User: The target is a bacterial nucleotidyltransferase: MQKDDLVYLGHMLDTARKAFDKTRGKGRLDYDGDENLRLALAHLIQIIGEAARRVSSEGRTSHPEIPWSDIMGMRHKVVHDYLDVDEDIVWEVVTSDLPSLVSALERIVPPEEVGA

The starting minibinder is: GLSFEELFEILREAMKKNGFSFFAMLYFAGALRKDATADEFLEKEEEEIEDFLEIFEDDEEMYERAKEKLEKLFEDIEEALAER

Predicted starting complex, target first:
Amino acid sequence: MQKDDLVYLGHMLDTARKAFDKTRGKGRLDYDGDENLRLALAHLIQIIGEAARRVSSEGRTSHPEIPWSDIMGMRHKVVHDYLDVDEDIVWEVVTSDLPSLVSALERIVPPEEVGA
Amino acid sequence: GLSFEELFEILREAMKKNGFSFFAMLYFAGALRKDATADEFLEKEEEEIEDFLEIFEDDEEMYERAKEKLEKLFEDIEEALAER
Repeated sequence: MQKDDLVYLGHMLDTARKAFDKTRGKGRLDYDGDENLRLALAHLIQIIGEAARRVSSEGRTSHPEIPWSDIMGMRHKVVHDYLDVDEDIVWEVVTSDLPSLVSALERIVPPEEVGA
Repeated sequence: GLSFEELFEILREAMKKNGFSFFAMLYFAGALRKDATADEFLEKEEEEIEDFLEIFEDDEEMYERAKEKLEKLFEDIEEALAER
């Protein structure tokens, strides 16, 4: 695993937690009625994908339980076809897929400690 | 032609069978068109698969892994459409 991989994995974890937490206590009607939430979630999944892109090939190969190509394809779609981004699928990504991604990343990224 | 709902379900089930997540659904669901013929749907999904693989052309390990999954995905979609 490359020297900087843990930085990007940590960024993925922090961002995934933030995105999922924004849906806490909210339903689809809340999402449909809140443009700021829709924009924030789309932006946060883009950030997750950007961090994933920066993890080295060795780092990605070491953690095959993370759906790397799926996440990078998602980021590509959001960046290059933003007018065609399906907000229904964004909601499903955040509510259905991020909990599993968070769990996987928590097994990889050590808890932050004051190292010295 | 097939309804949007039929095409969505075919795509969703084939993706799930081949280990894709909803992360990837954002990419491939954009190709769905209401009342597309099976041939029109297959042609568009094949194009999306080729474009998806181009994202990874500089990473041989990721390219080969994605290619393997996507070849199985396309085969399963073809099979599901042939049964209809």

All structures, and all verdicts on how a change affects binding, are computed rather than measured.

What does p.Leu7Ile + p.Met15Gln + p.Phe56Met + p.Lys72Arg do to the binder?

Advisor: The modelled interaction gets much weaker. Of these positions, only Phe56 has steady contacts beforehand, with target Ser69 and Met72. The variant cannot be placed reliably, so no single change can be blamed.

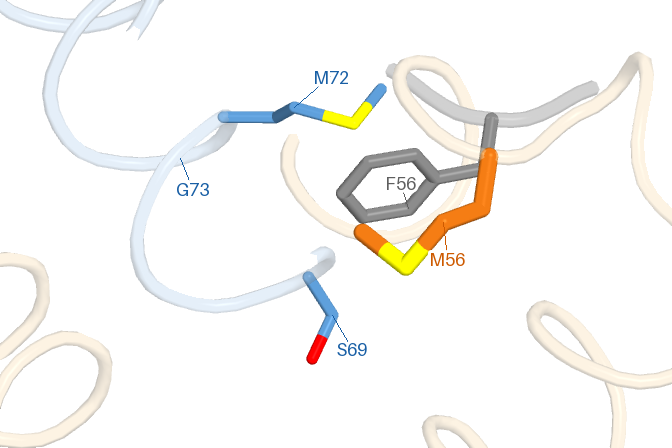
The p.Phe56Met change beside target Ser69, Met72 and Gly73, with the old side chain gray, the new one orange and the target blue. Dashes in these pictures mark polar contacts in a single prediction; the text goes by what most predictions agree on, which may be fewer bonds.

User: And p.Phe56His + p.Glu61Thr?

Advisor: This is far inferior to the start by the score. Polar histidine may suit target Met72 less than phenylalanine does, while Glu61 only grazes target Thr61. Without a dependable pose, that remains a guess.

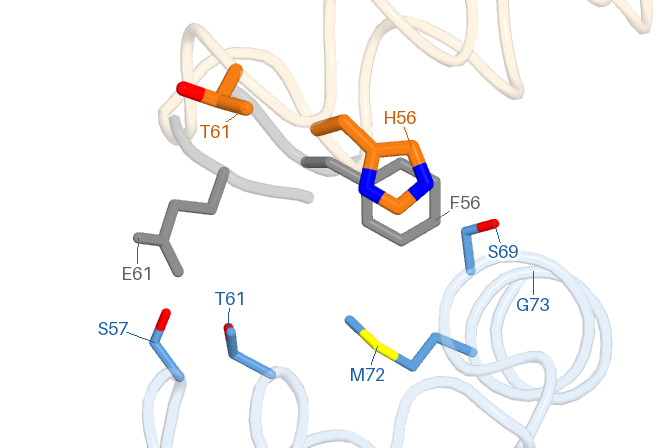
The changes p.Phe56His + p.Glu61Thr near target Thr61, Ser69 and Met72.

User: What about p.Phe8Lys + p.Glu61Gln?

Advisor: The pair is expected to help greatly and becomes the incumbent. In helix 1, Phe8 has no steady partner, whereas Lys8 forms salt bridges with target Asp86 and Asp88 and rests against Ile89. Binder Arg12 also pairs with target Glu92. Position 61 stays marginal, so complementing this acidic patch is the likelier explanation.

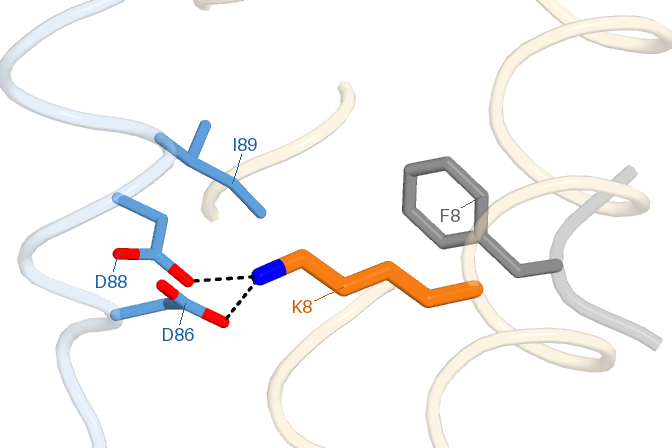
The p.Phe8Lys change with target Asp86, Asp88 and Ile89.

User: How does p.Lys8Tyr + p.Ser21Tyr + p.Ala24Arg + p.Met25Val fare?

Advisor: It is predicted to destabilize the complex severely, and no trustworthy pose emerges. It removes the Lys8 charge, shortens a side chain touching target Ile89, and enlarges both Ser21, which hydrogen-bonds to target Asp70, and nearby Ala24. Lost salt bridges and crowding are both plausible causes.

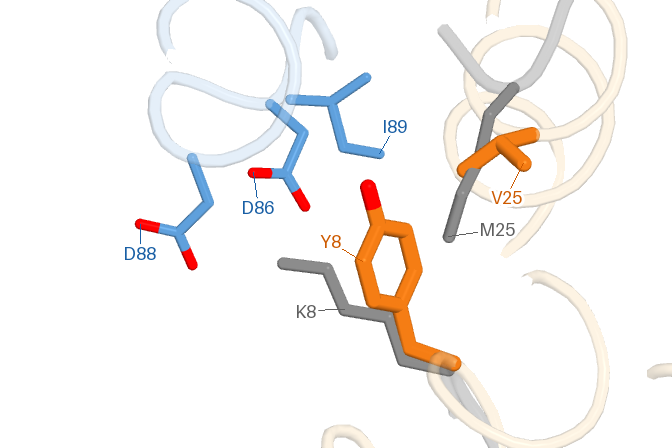
The changes p.Lys8Tyr + p.Met25Val, overlaid on the earlier pose, near target Asp86, Asp88 and Ile89.

User: And p.Lys8Leu + p.Leu26Phe + p.Met62Leu + p.Leu81Ile?

Advisor: These are expected to hurt badly. Phe26 adds contacts with target Val78 and Val85, but Leu8 loses the salt bridges, and Leu62 loses target Arg60 and Met72. Position 81 stays off the interface. Extra hydrophobic contact apparently cannot offset the losses.

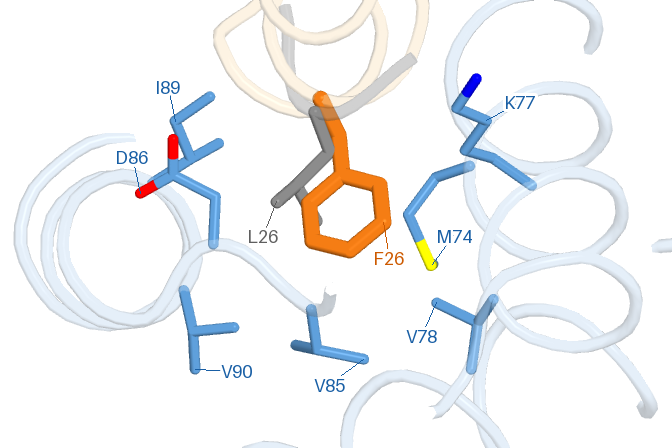
The p.Leu26Phe change among target Met74, Val78, Val85, Ile89 and Val90.

User: What happens with p.Ser21Asn + p.Leu26Gln + p.Tyr27Asn + p.Met62Leu?

Advisor: The modelled interaction becomes far weaker. Gln26 hydrogen-bonds to the backbone of target Asp86 but gives up leucine's packing against Ile89 and Val90, suggesting that an amide suits this nonpolar patch poorly. Asn21 loses serine's side-chain hydrogen bond to target Asp70, and binder Arg12 loses its salt bridge, so the blame may be shared.

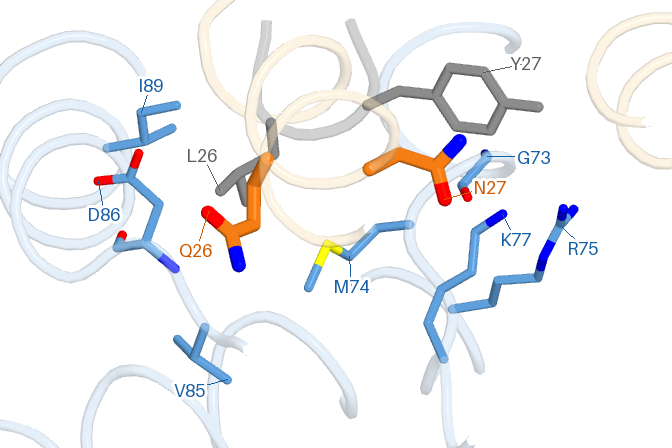
The changes p.Leu26Gln + p.Tyr27Asn near target Gly73, Met74, Asp86 and Ile89.

User: What about p.Gln61Ser?

Advisor: It is roughly equal by the score, so the incumbent stays. A faint contact with target Thr61 disappears, as does the binder's Arg12 salt bridge, suggesting neither is essential.

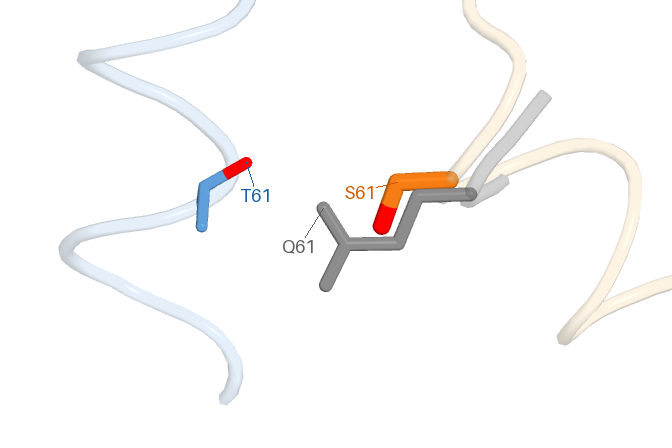
The p.Gln61Ser change beside target Thr61.

User: And p.Ala36Met?

Advisor: It is predicted to stabilize the complex and is carried forward. Neither residue at this loop position steadily touches the target, so direct contacts do not explain it. Elsewhere, binder Phe22, Glu48 and Gln61 gain contacts with target Ile89, Lys77 and Thr61, respectively, perhaps through a small shift.

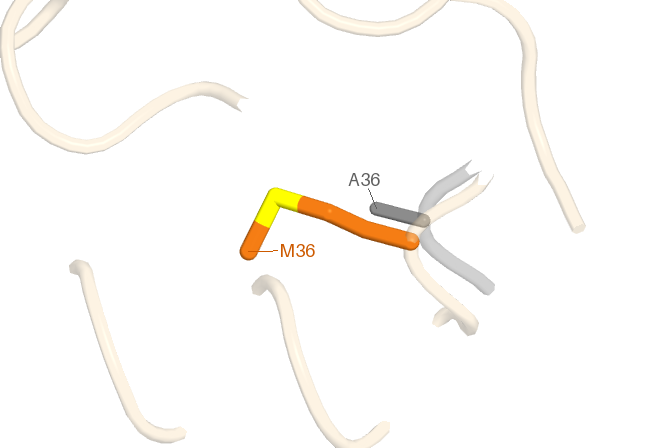
The p.Ala36Met change, with no target residue close enough to draw.

User: What does p.Met25Leu + p.Ile55Asp + p.Phe56Met + p.Met62Leu do?

Advisor: The modelled interaction gets stronger, making this the incumbent. In helix 3, Ile55 touches target His76, whereas Asp55 lies against Arg53 and forms a salt bridge with Arg75. Leu25 keeps target Ile89, Met56 keeps target Ser69 and Met72, and Leu62 trades target Arg60 for Trp68.

An acid beside two arginines is an attractive explanation, though no change is isolated. Met56 and Leu62 also occur in earlier losing variants, so a poor combination does not condemn each member.

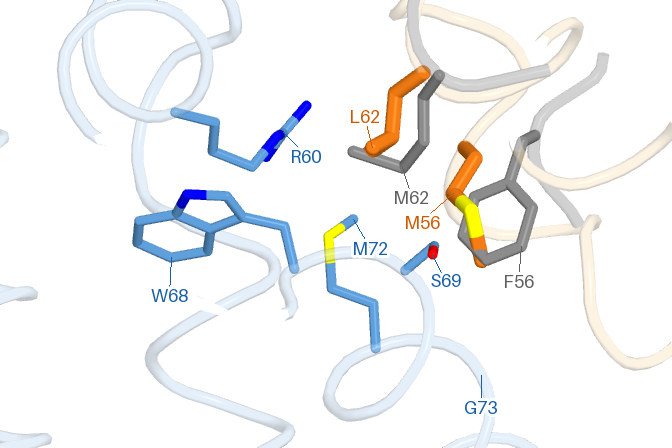
The changes p.Phe56Met + p.Met62Leu near target Arg60, Trp68, Ser69 and Met72.

User: How about p.Glu54Lys + p.Asp55Gly?

Advisor: Predicted stability is about unchanged, and the incumbent remains. Gly55 loses the salt bridge, and position 54 swaps packing against target His76 for a backbone hydrogen bond to Arg53. Binder Asp51 now engages target Arg75 and Lys77, so another acid may be compensating.

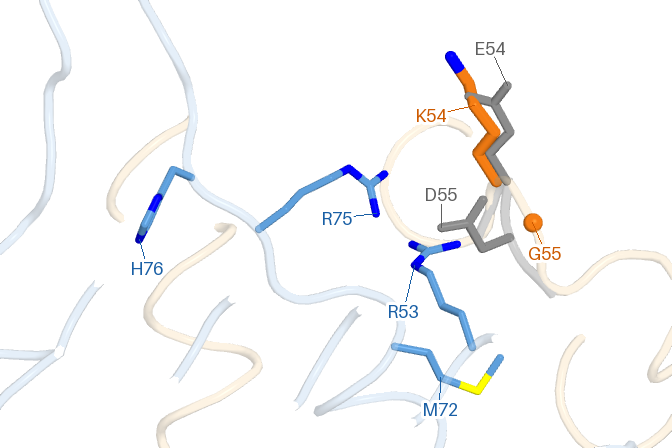
The changes p.Glu54Lys + p.Asp55Gly near target Arg53, Arg75 and His76.

User: And p.Glu48Ile + p.Lys69Arg?

Advisor: This is expected neither to help nor to hurt, and is not kept. Lys69 only brushes target Asp70, while Arg69 forms a salt bridge with it and a hydrogen bond to target Ser69. Position 48 has no steady partner either way. The new polar bonds may merely repay the cost of displacing water.

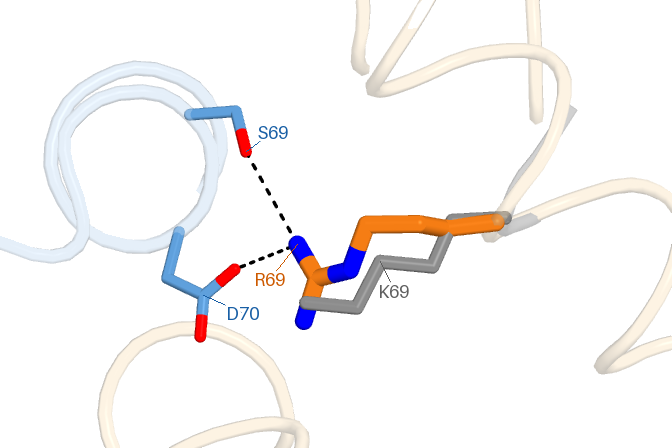
The p.Lys69Arg change beside target Ser69 and Asp70.

User: What of p.Ala24Gln + p.Glu54Gly + p.Asp55Tyr + p.Leu62Ala?

Advisor: By the score it is far inferior, and its placement is uncertain. Possible causes include crowding target Asp70, loosening helix 3 with glycine, removing the acid facing target Arg75, and shrinking the side chain against target Trp68 and Met72.

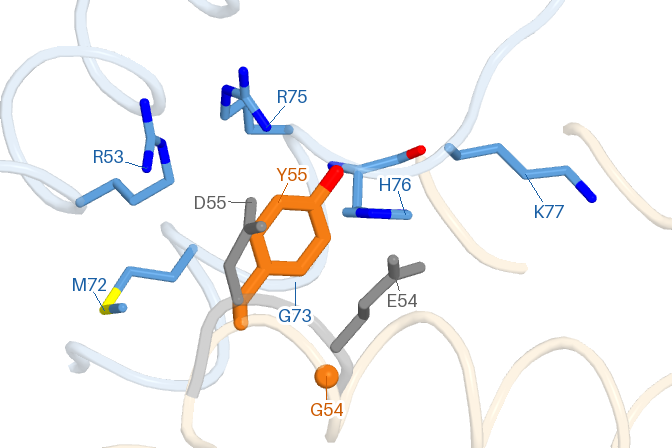
The changes p.Glu54Gly + p.Asp55Tyr, overlaid on the earlier pose, near target Arg53, Arg75 and His76.

User: And p.Leu81Ile alone?

Advisor: The modelled interaction holds about steady, so the incumbent stands. This helix 4 position makes no lasting target contact with either side chain, which suggests it contributes little to the earlier loss involving it.

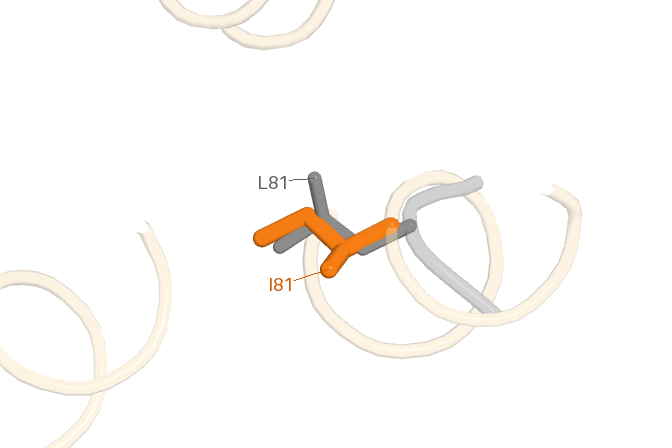
The p.Leu81Ile change, with no target residue near enough to show.

User: What about p.Phe20Ile + p.Phe23Trp?

Advisor: A large destabilization is predicted. Position 20 stays at the fringe of target Asp70. Phe23, in helix 2, fills a pocket lined by target Ile45, Ile71, Met74, Val93, Leu98 and Leu101. Trp23 keeps these partners and adds target Ile48, so lost contacts are not the explanation. The larger ring may strain the fit, or Ile20 may disturb the preceding loop.

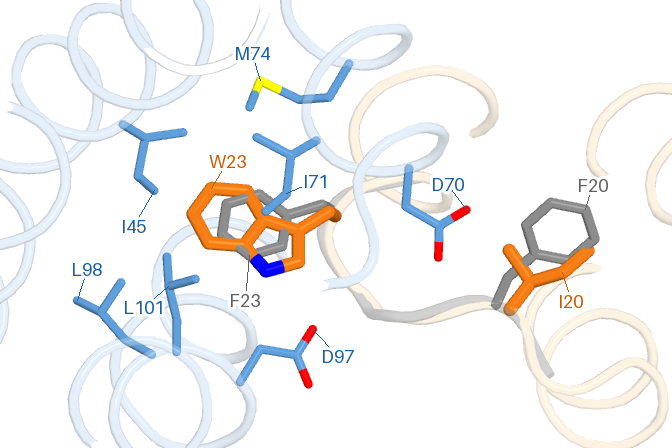
The changes p.Phe20Ile + p.Phe23Trp with target Ile45, Asp70, Ile71, Met74 and Leu98.

User: How does p.Ala29Val compare?

Advisor: It is about level by the score and is not adopted. Alanine skims target Asp86 and Ile89, while valine sits against Asp86, where a nonpolar group probably gains little.

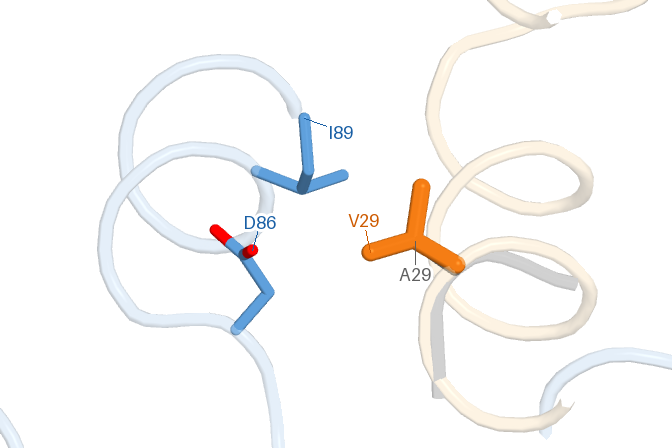
The p.Ala29Val change near target Asp86 and Ile89.

User: And p.Phe22Arg + p.Asp55Trp?

Advisor: Together they are expected to hurt considerably. Arg22 gains a salt bridge with target Asp97 but loses the ring's contacts with Val93 and Ser96. Binder residues 22 and 23 both lose their backbone hydrogen bonds to that aspartate, and Trp55 touches target Arg75 without pairing charges. Since glycine is tolerated at 55, position 22 is the stronger suspect, though tryptophan's bulk could matter.

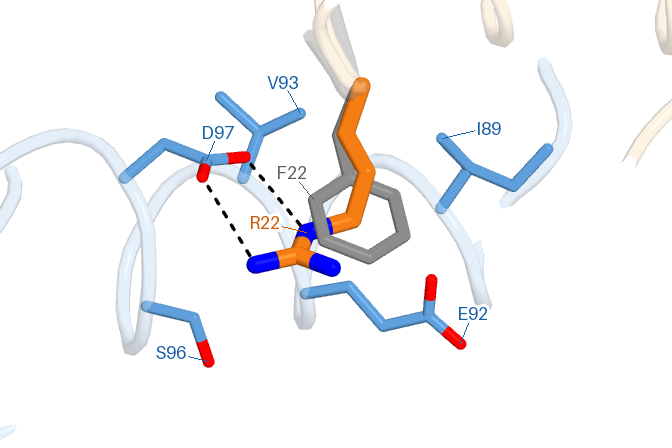
The p.Phe22Arg change among target Glu92, Val93, Ser96 and Asp97.

User: What does p.Phe4Tyr do?

Advisor: It is predicted to be roughly neutral and is left out. The added hydroxyl hydrogen-bonds to target Asp86, where phenylalanine has no steady contact. That acid already pairs with binder Lys8, so another partner may add little.

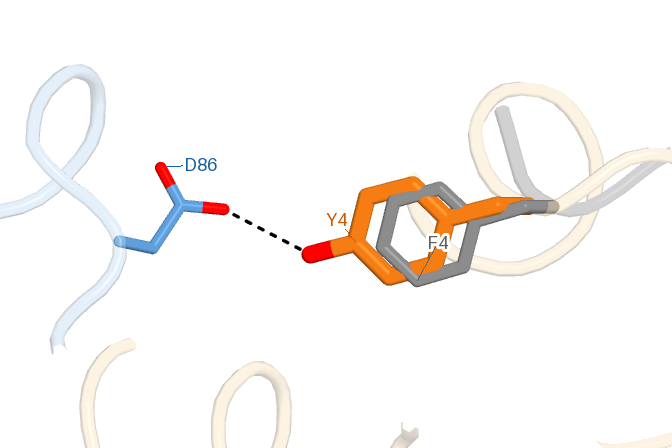
The p.Phe4Tyr change beside target Asp86.

User: Which design is best overall?

Advisor: The incumbent, carrying p.Phe8Lys + p.Met25Leu + p.Ala36Met + p.Ile55Asp + p.Phe56Met + p.Glu61Gln + p.Met62Leu, is far superior to the start by the score, with a confidently predicted interface.

Its sequence is: GLSFEELKEILREAMKKNGFSFFALLYFAGALRKDMTADEFLEKEEEEIEDFLEDMEDDEQLYERAKEKLEKLFEDIEEALAER

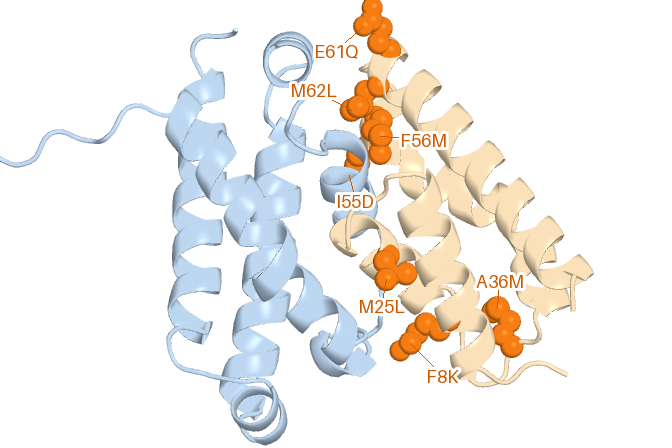
The whole final complex, with the target pale blue, the binder pale orange and side chains differing from the start as orange spheres.

User: What does this target want from a binder?

Advisor: The predictions favor a hydrophobic center on helix 2: Phe23 in the target's pocket, Phe22 against target Val93, and Leu25 and Leu26 around target Ile89. Hydrogen bonds frame it, from Ser21 to target Asp70 and from the backbone of residues 22 and 23 to target Asp97. Nonpolar Phe52, Met56 and Leu62 cover the target surface around Trp68, Ser69 and Met72.

At the edges, they favor complementary charges: Lys8 and, less critically, Arg12 facing target Asp86 and Glu92, Asp59 facing target Arg60, and an acid at 55 or nearby facing target Arg75.

They disfavor combinations that remove the charge at 8, put polar residues at 22 or 26, or enlarge 21, 23 or 24, although none of these changes is examined alone. Extra peripheral contacts from positions 4, 29 or 69 bring no clear predicted gain.